# Reading side-chain replacements in a nanobody against a DUF3047 protein

The target was a DUF3047 domain-containing protein from an unclassified Candidatus Tectomicrobia organism, and the sequence used may represent only one domain of it. The site spanned several strands and neighbouring loops, mixing aromatic, aliphatic and charged side chains.

Target sequence: MKVVSENGEAVLRLRSDKAAVSVYREIKLNLAHHPVLTWKWKVTKLPKDGDARVMNLDDQAAGLYVIFPRFPSFVNSQLIGYIWDSNVPEGTVIQSKKNPLVHYVVVRSGGGSMSKWITEERNVLEDYRRVFGQDPPDVGGISVMIDTDDTRAEAESYFARIEFSRTGQANLQPPPNRFVKFQQPELVLPK

Starting nanobody (VHH): QVQLVESGGGLVQVGGSLRLSCVVSGSISSLLFMGWYRQAPGKRREMVADILINGKSDYAGSVKGRFTISRDNAKKTSYLQMNNVKPEDTGVYYCRLINPRDYWGQGTQVTVSS

Every structure and outcome here was computed, and none was checked by experiment. Numbering runs sequentially along each chain and follows no antibody scheme.

At the start, the binder's CDR1 lay along target residues 19 to 24, and CDR2 reached target Tyr24, Glu26, Ser73 and Phe74. In CDR3, Pro100 rested on target Tyr65, Leu79 and Met145, while Arg101 formed salt bridges with target Asp59, Asp147 and Asp150. Each mutant was built on, and compared with, the best design so far, called the working design. Replacements always refer to the binder.

## 1. Asn99→Pro

Asn99→Pro was flagged as probably looser in predicted binding than the starting design. This CDR3 asparagine had hydrogen-bonded to target Ser22, whereas proline only grazed target Asn99. The pose shifted, and binder Pro100 lost target Tyr65 and Leu79. Proline has no hydrogen-bond donor, which plausibly cost the loop an anchor. The starting design stayed.

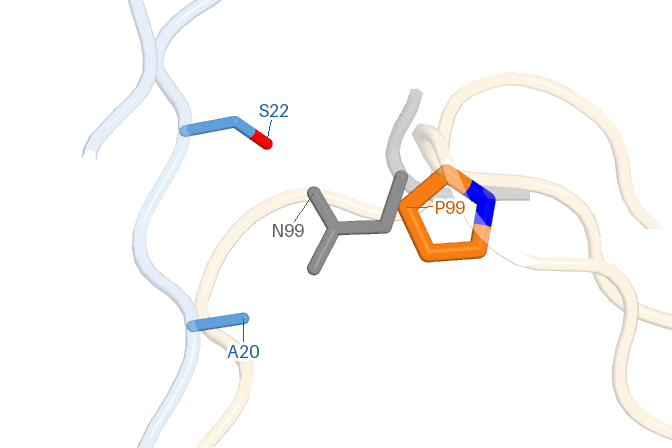
Asn99→Pro beside target Ala20 and Ser22, with the old side chain gray, the new one orange and target residues blue. Only one of the repeated predictions is pictured each time, with dashes for its possible hydrogen bonds; the description keeps to bonds found in a majority of the models.

## 2. Asp50→Gln and Asp102→Leu

The thing to know about Asp50→Gln with Asp102→Leu is that the pair strengthened the predicted interaction. In CDR2, Gln50 gave up aspartate's hydrogen bond to target Ser73 and made no lasting contact. In CDR3, Leu102 lay against target Asn99 as aspartate had, while binder Asn99 lost its bond to target Ser22. These contacts did not explain the gain, though shedding negative charge near an acidic patch may have helped. This became the working design.

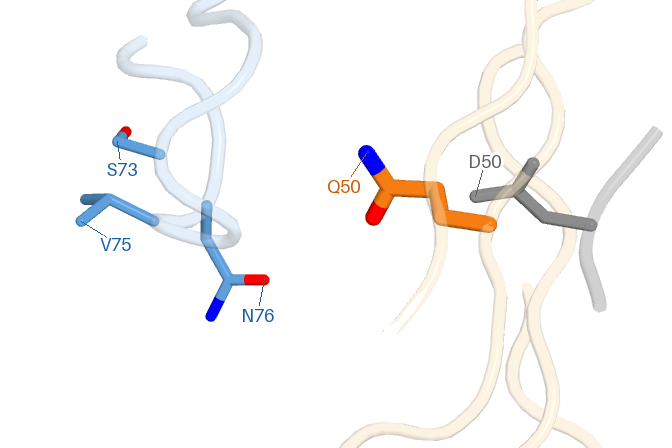
Asp50→Gln with target Ser73, Val75 and Asn76.

## 3. Ile53→Met and Arg96→Leu

The bottom line on Ile53→Met with Arg96→Leu was much poorer predicted binding. Met53 in CDR2 kept isoleucine's contact with target Tyr24 and added target Pro190. Leu96 in CDR3 reached target Val75, where arginine had held no stable contact. However, the pose moved and binder Phe33 changed partners, so the new contacts may have reflected a poorer overall fit. Both were dropped.

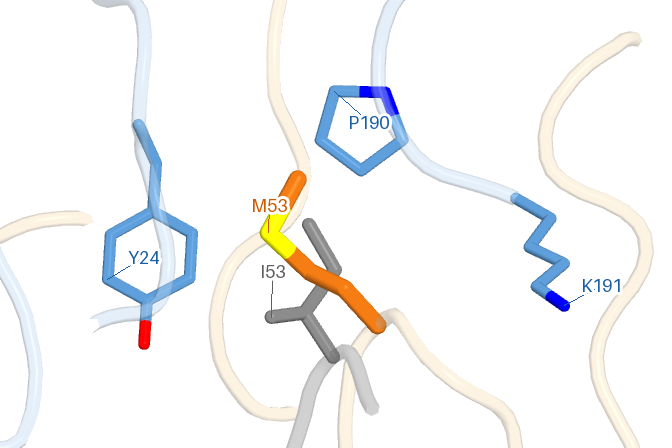
Ile53→Met with target Tyr24, Pro190 and Lys191.

## 4. Gln50→Asp and Asp58→Gly

Gln50→Asp with Asp58→Gly was flagged as a probably tighter binder in the prediction. The restored Asp50 nestled against target Phe71, Ser73 and Phe74 and hydrogen-bonded to the Ser73 backbone. Gly58, also in CDR2, surrendered aspartate's contacts with target Pro72 and Phe74 and just brushed Phe71. Removing that side chain may have let the target loop settle around position 50, although neither replacement was tested alone. The working design now carried Asp50, Gly58 and Leu102.

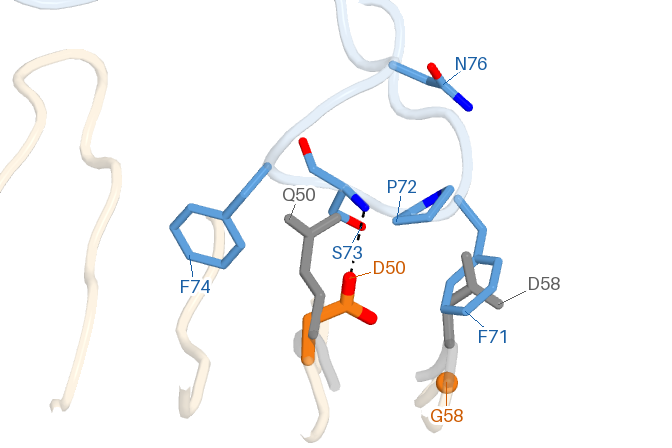
Gln50→Asp and Asp58→Gly with target Phe71, Pro72, Ser73 and Phe74.

## 5. Leu32→Asn

Leu32→Asn greatly weakened the modelled interaction. This CDR1 leucine had lain against target Tyr24 and Ile67, and asparagine kept only Tyr24. Binder Arg101 also lost its salt bridge to target Asp59. The two side chains are similar in size, suggesting that a polar amide was a poor match for this nonpolar surface. Leucine stayed.

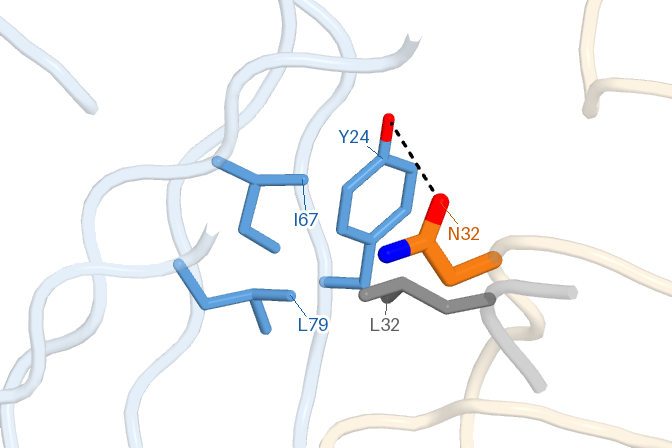
Leu32→Asn with target Tyr24, Ile67 and Leu79.

## 6. Ser30→Ala and Gly35→Pro

For Ser30→Ala with Gly35→Pro, the bottom line was far poorer predicted binding. Ala30 in CDR1 touched target residues 22 to 24 but lacked serine's hydrogen bond to the Tyr24 backbone. Position 35 went from skimming target Phe74 to skimming Ser73, and binder Phe33 and Asp50 both lost Phe74. Either the missing hydroxyl or a proline distorting the binder's strand could have been responsible. Neither was kept.

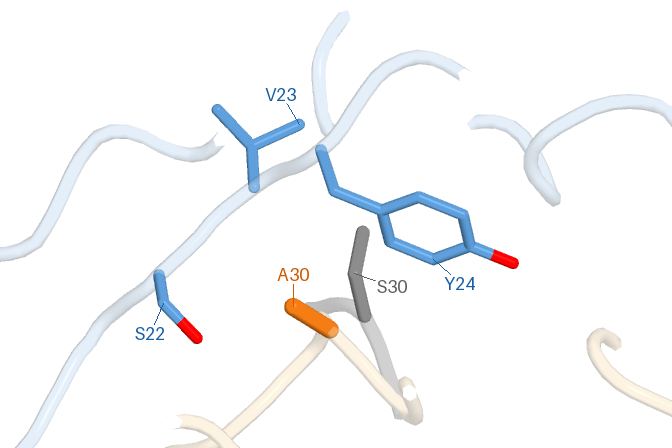
Ser30→Ala with target Ser22, Val23 and Tyr24.

## 7. Asp50→Asn

Asp50→Asn was predicted to be probably indistinguishable from the working design. Asparagine preserved the hydrogen bond to the target Ser73 backbone and the contact with Phe74, although it no longer lay against Phe71. The negative charge therefore seemed dispensable when shape and hydrogen bonding were retained. With nothing gained, Asp50 remained.

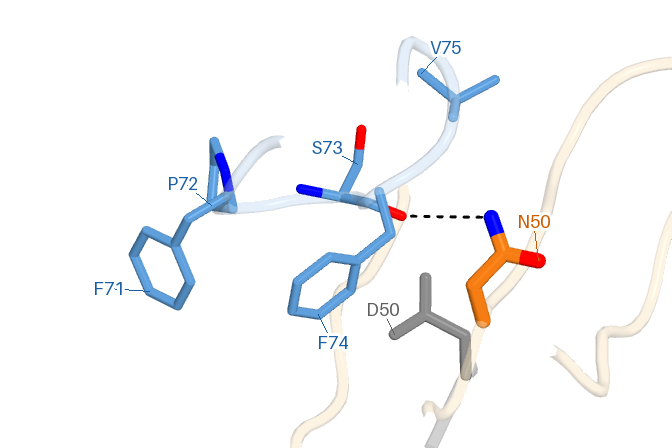
Asp50→Asn with target Phe71, Ser73 and Phe74.

## 8. Ile98→Trp and Pro100→Ile

The thing to know about Ile98→Trp with Pro100→Ile is that these CDR3 replacements weakened the predicted interaction. Trp98 kept target Phe74, added Leu79 and hydrogen-bonded to target Asn99. Ile100 retained most of proline's contacts but lost target Leu79, and binder Ser30 lost its hold on the target strand. Extra bulk, or the loss of proline's rigidity, may have disturbed the fit. The mutant was set aside.

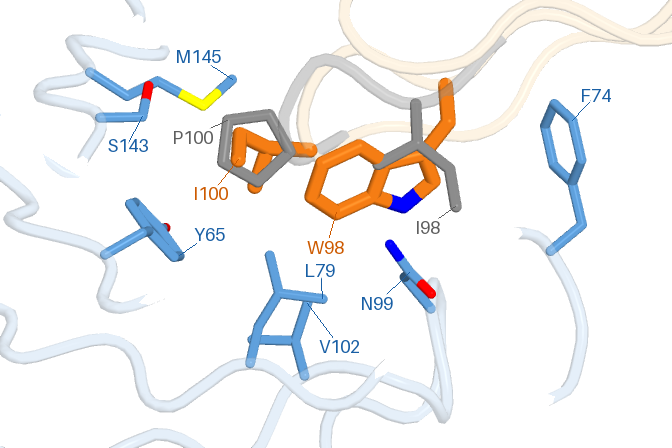
Ile98→Trp and Pro100→Ile with target Tyr65, Phe74, Leu79, Asn99 and Met145.

## 9. Ile53→Tyr and Tyr103→Trp

Ile53→Tyr with Tyr103→Trp left predicted binding essentially unaffected. Tyr53 rested on target Tyr24 just as isoleucine had. At the end of CDR3, Trp103 leaned on target Ala20, where tyrosine had only grazed Ala20 and Asp149. Both positions appeared to have room for larger rings without profiting from them, and the working design stood.

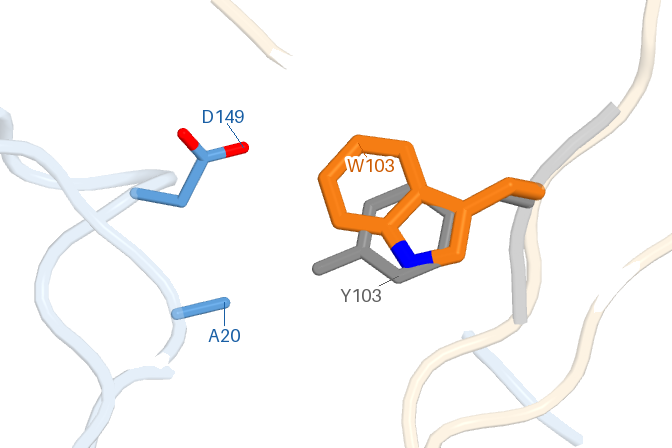
Tyr103→Trp with target Ala20 and Asp149.

## 10. Ile98→Val and Leu102→Asp

Ile98→Val with Leu102→Asp was flagged as probably looser in the model. Val98 still touched target Phe74. Leu102 had by now been contacting both target Phe74 and Asn99, and aspartate kept only Asn99. Binder Met47 and Asp50 also lost target Phe71. Thinner nonpolar cover around Phe74 was a plausible cause, but the pairing left each replacement's share unknown. Both were discarded.

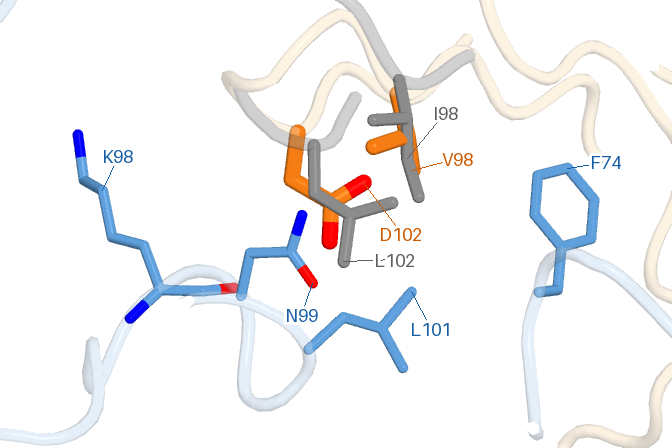
Ile98→Val and Leu102→Asp with target Phe74, Lys98, Asn99 and Leu101.

## 11. Leu32→Pro and Arg96→Gln

Leu32→Pro with Arg96→Gln sharply weakened the computed interaction. Pro32 held target Tyr24 but lost Ile67, just as asparagine had in mutant 5. Arg96 lay against target Phe74 in the working design, whereas Gln96 found no consistent partner. The result fitted a need for leucine's nonpolar reach at position 32, though glutamine may have contributed. Neither was carried forward.

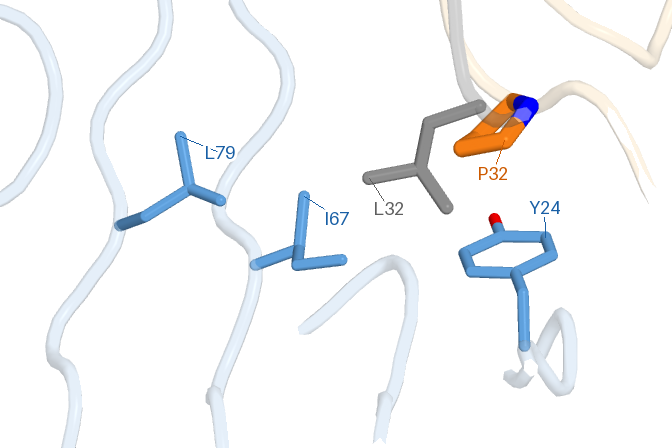
Leu32→Pro with target Tyr24, Ile67 and Leu79.

## 12. Asn99→Asp and Leu102→Asp

The bottom line on Asn99→Asp with Leu102→Asp was much poorer expected binding. In the working design, binder Asn99 bonded to target Ser22 through both side chain and backbone, and aspartate lost the backbone bond. Asp102 again let go of target Phe74. Added negative charge on either side of binder Arg101 may also have opposed the target aspartates that it engaged. The working design was unchanged.

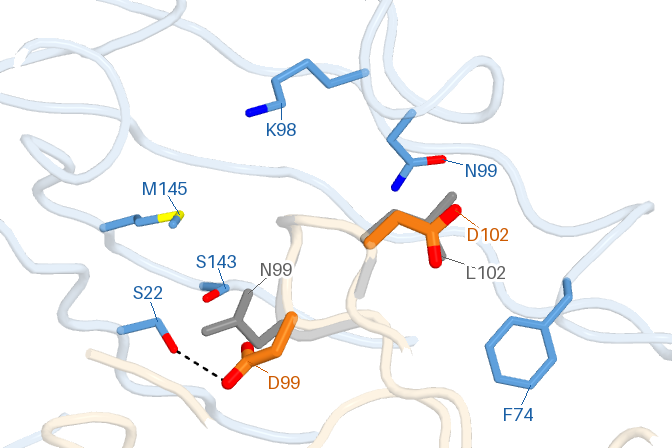
Asn99→Asp and Leu102→Asp with target Ser22, Phe74, Lys98 and Asn99.

## 13. Ser30→Arg

Ser30→Arg was flagged as probably looser in predicted binding. Serine had sat against target Val23 and hydrogen-bonded to the Tyr24 backbone, while arginine merely brushed Tyr24. Together with the alanine in mutant 6, this suggested that the position suited a small hydroxyl side chain able to approach the target strand. Serine was retained.

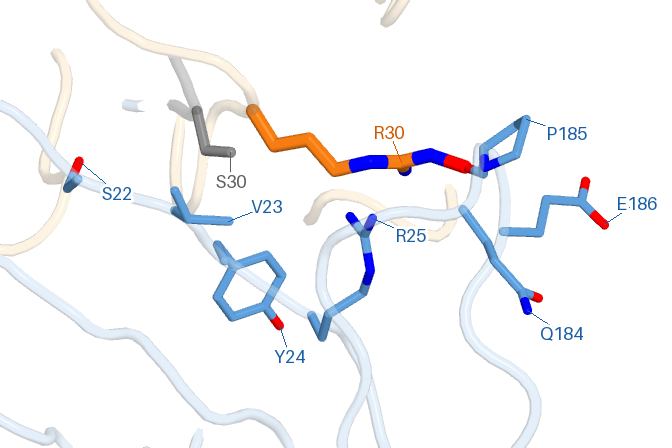
Ser30→Arg with target Ser22, Val23, Tyr24 and Arg25.

## 14. Gly58→Ser and Leu97→Ile

Gly58→Ser with Leu97→Ile weakened the predicted interaction. Ser58 gained contact with target Phe71 and Pro72, but binder Met47 and Asp50 lost Phe71. In CDR3, Ile97 lacked even leucine's glancing contact with target Phe74. A side chain at position 58 may have hindered the target loop, consistent with mutant 4, though isoleucine could share the blame. Both were dropped.

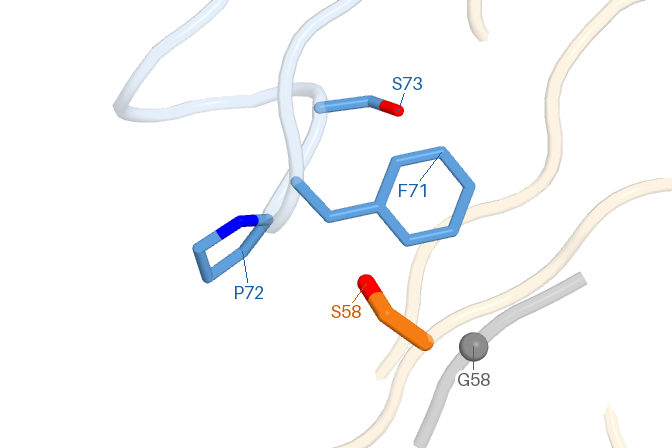
Gly58→Ser with target Phe71, Pro72 and Ser73.

## 15. Leu97→Ala and Leu102→Phe

For Leu97→Ala with Leu102→Phe, the bottom line was poorer modelled binding. Ala97, like leucine, hardly reached target Phe74. Phe102 kept target Phe74 and Asn99 and added target Pro100 and Leu101, yet binder Ser30 lost its contacts with target Val23 and Tyr24. The larger ring, or weaker internal support from alanine, may have unsettled the wider interface. Both leucines stayed.

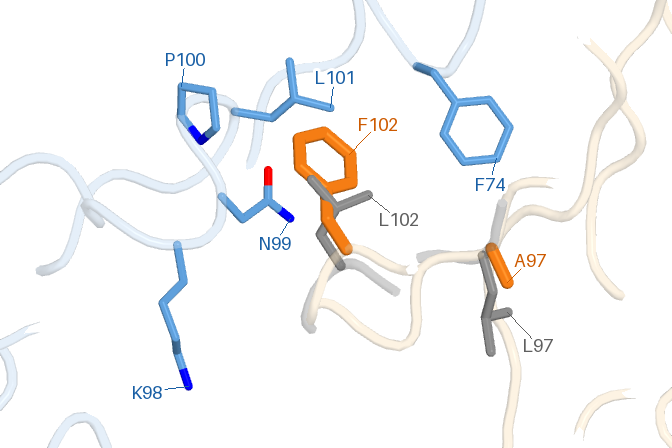
Leu97→Ala and Leu102→Phe with target Phe74, Asn99, Pro100 and Leu101.

## 16. Tyr59→Ser and Leu97→Trp

Tyr59→Ser with Leu97→Trp was predicted to be probably looser than the working design. Before and after, position 59 in CDR2 only skimmed target Phe71, and position 97 only skimmed Phe74. Binder Ser29 even gained a hydrogen bond to the target Ala20 backbone, so the contacts did not account for the decline. The mutant was not kept.

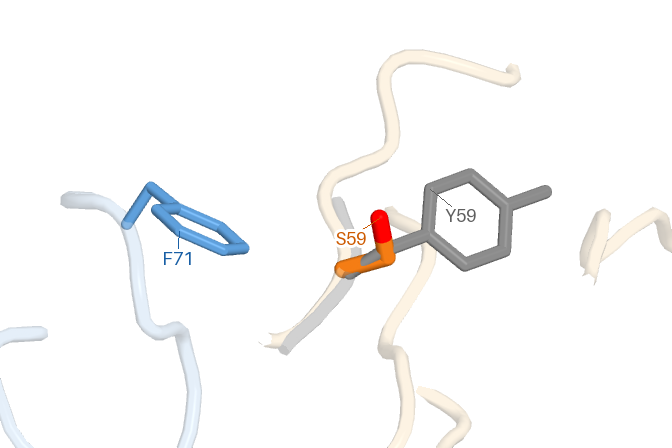
Tyr59→Ser with target Phe71.

## 17. Ser27→Gly and Tyr103→Asp

The thing to know about Ser27→Gly with Tyr103→Asp is that the pair weakened the computed interaction. Gly27 in CDR1 lost serine's contact with target Ala19, and Asp103 lost tyrosine's light touch on target Ala20 and Asp149. Binder Arg101's salt bridge to target Asp59 also disappeared. A floppier CDR1 or repulsion from Asp149 could explain this. Both were left behind.

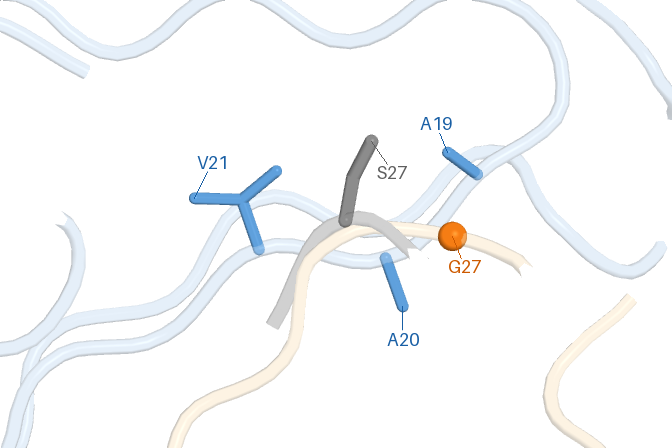
Ser27→Gly with target Ala19, Ala20 and Val21.

## 18. Arg96→Pro

The bottom line on Arg96→Pro was greatly improved predicted binding. Proline lay against target Phe74, as arginine had. Elsewhere, binder Ser29 gained a backbone hydrogen bond to target Ser22, and binder Tyr103 bonded to target Asp149. Proline may have fixed the base of CDR3 in a favorable shape. Leucine and glutamine cannot restrain a backbone this way, although each had been tried only alongside another replacement. Pro96 entered the working design.

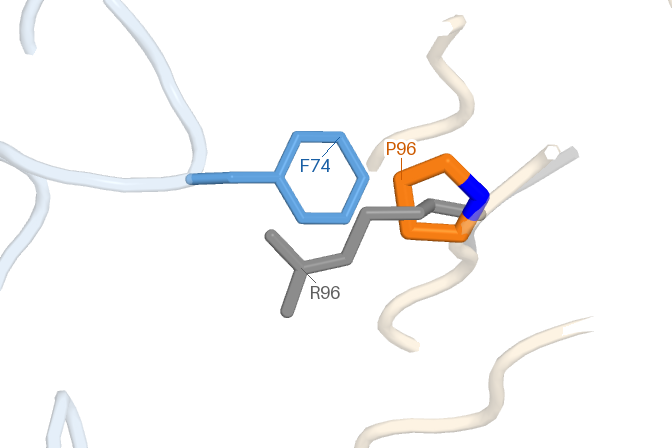
Arg96→Pro with target Phe74.

## The best design

Mutant 18 was the best overall, with a confidently modelled interface and much better predicted binding than the start. It retained Asp58→Gly, Arg96→Pro and Asp102→Leu, with position 50 back at aspartate.

Final sequence: QVQLVESGGGLVQVGGSLRLSCVVSGSISSLLFMGWYRQAPGKRREMVADILINGKSGYAGSVKGRFTISRDNAKKTSYLQMNNVKPEDTGVYYCPLINPRLYWGQGTQVTVSS

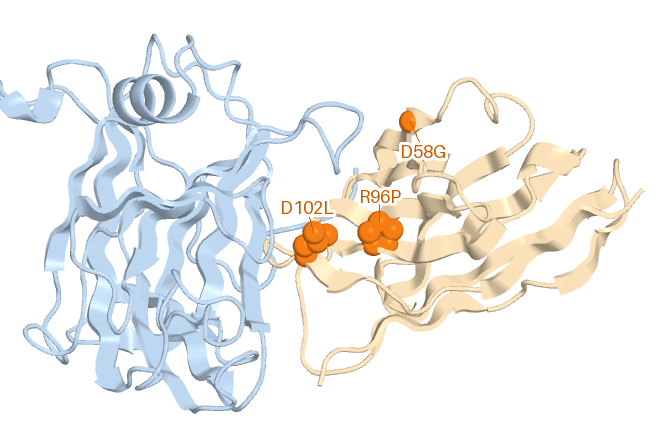
The whole final complex, with the target pale blue, the binder pale orange and side chains that differ from the start as orange spheres.

## What this target wants from a binder

The predictions favored a largely nonpolar cradle for target Phe74, built from binder Phe33, Tyr37, Pro96, Ile98 and Leu102. Proline at 96 was the only single replacement to improve predicted binding. Beside this cradle, position 50 accepted aspartate or asparagine bonding to the target Ser73 backbone, and the better designs had glycine at 58.

Along the target strand from Ala20 to Tyr24, they favored hydrogen bonds from binder Ser27, Ser29, Ser30 and Asn99, with Leu32 covering target Tyr24. Binder Pro100 sat on target Tyr65, Leu79 and Met145, and Arg101 met the acidic cluster of target Asp59, Asp147 and Asp150. Arg101 was never replaced, so its importance was inferred from contacts alone. Positions 53 and 103 tolerated larger aromatic rings.

The predictions disfavored asparagine at 32, arginine at 30 and proline at 99, each tested alone. Paired mutants also argued, less directly, against adding acidic residues to CDR3 or disturbing Leu97. Extra contacts from a bulkier side chain were no guide to improvement when established contacts elsewhere were lost.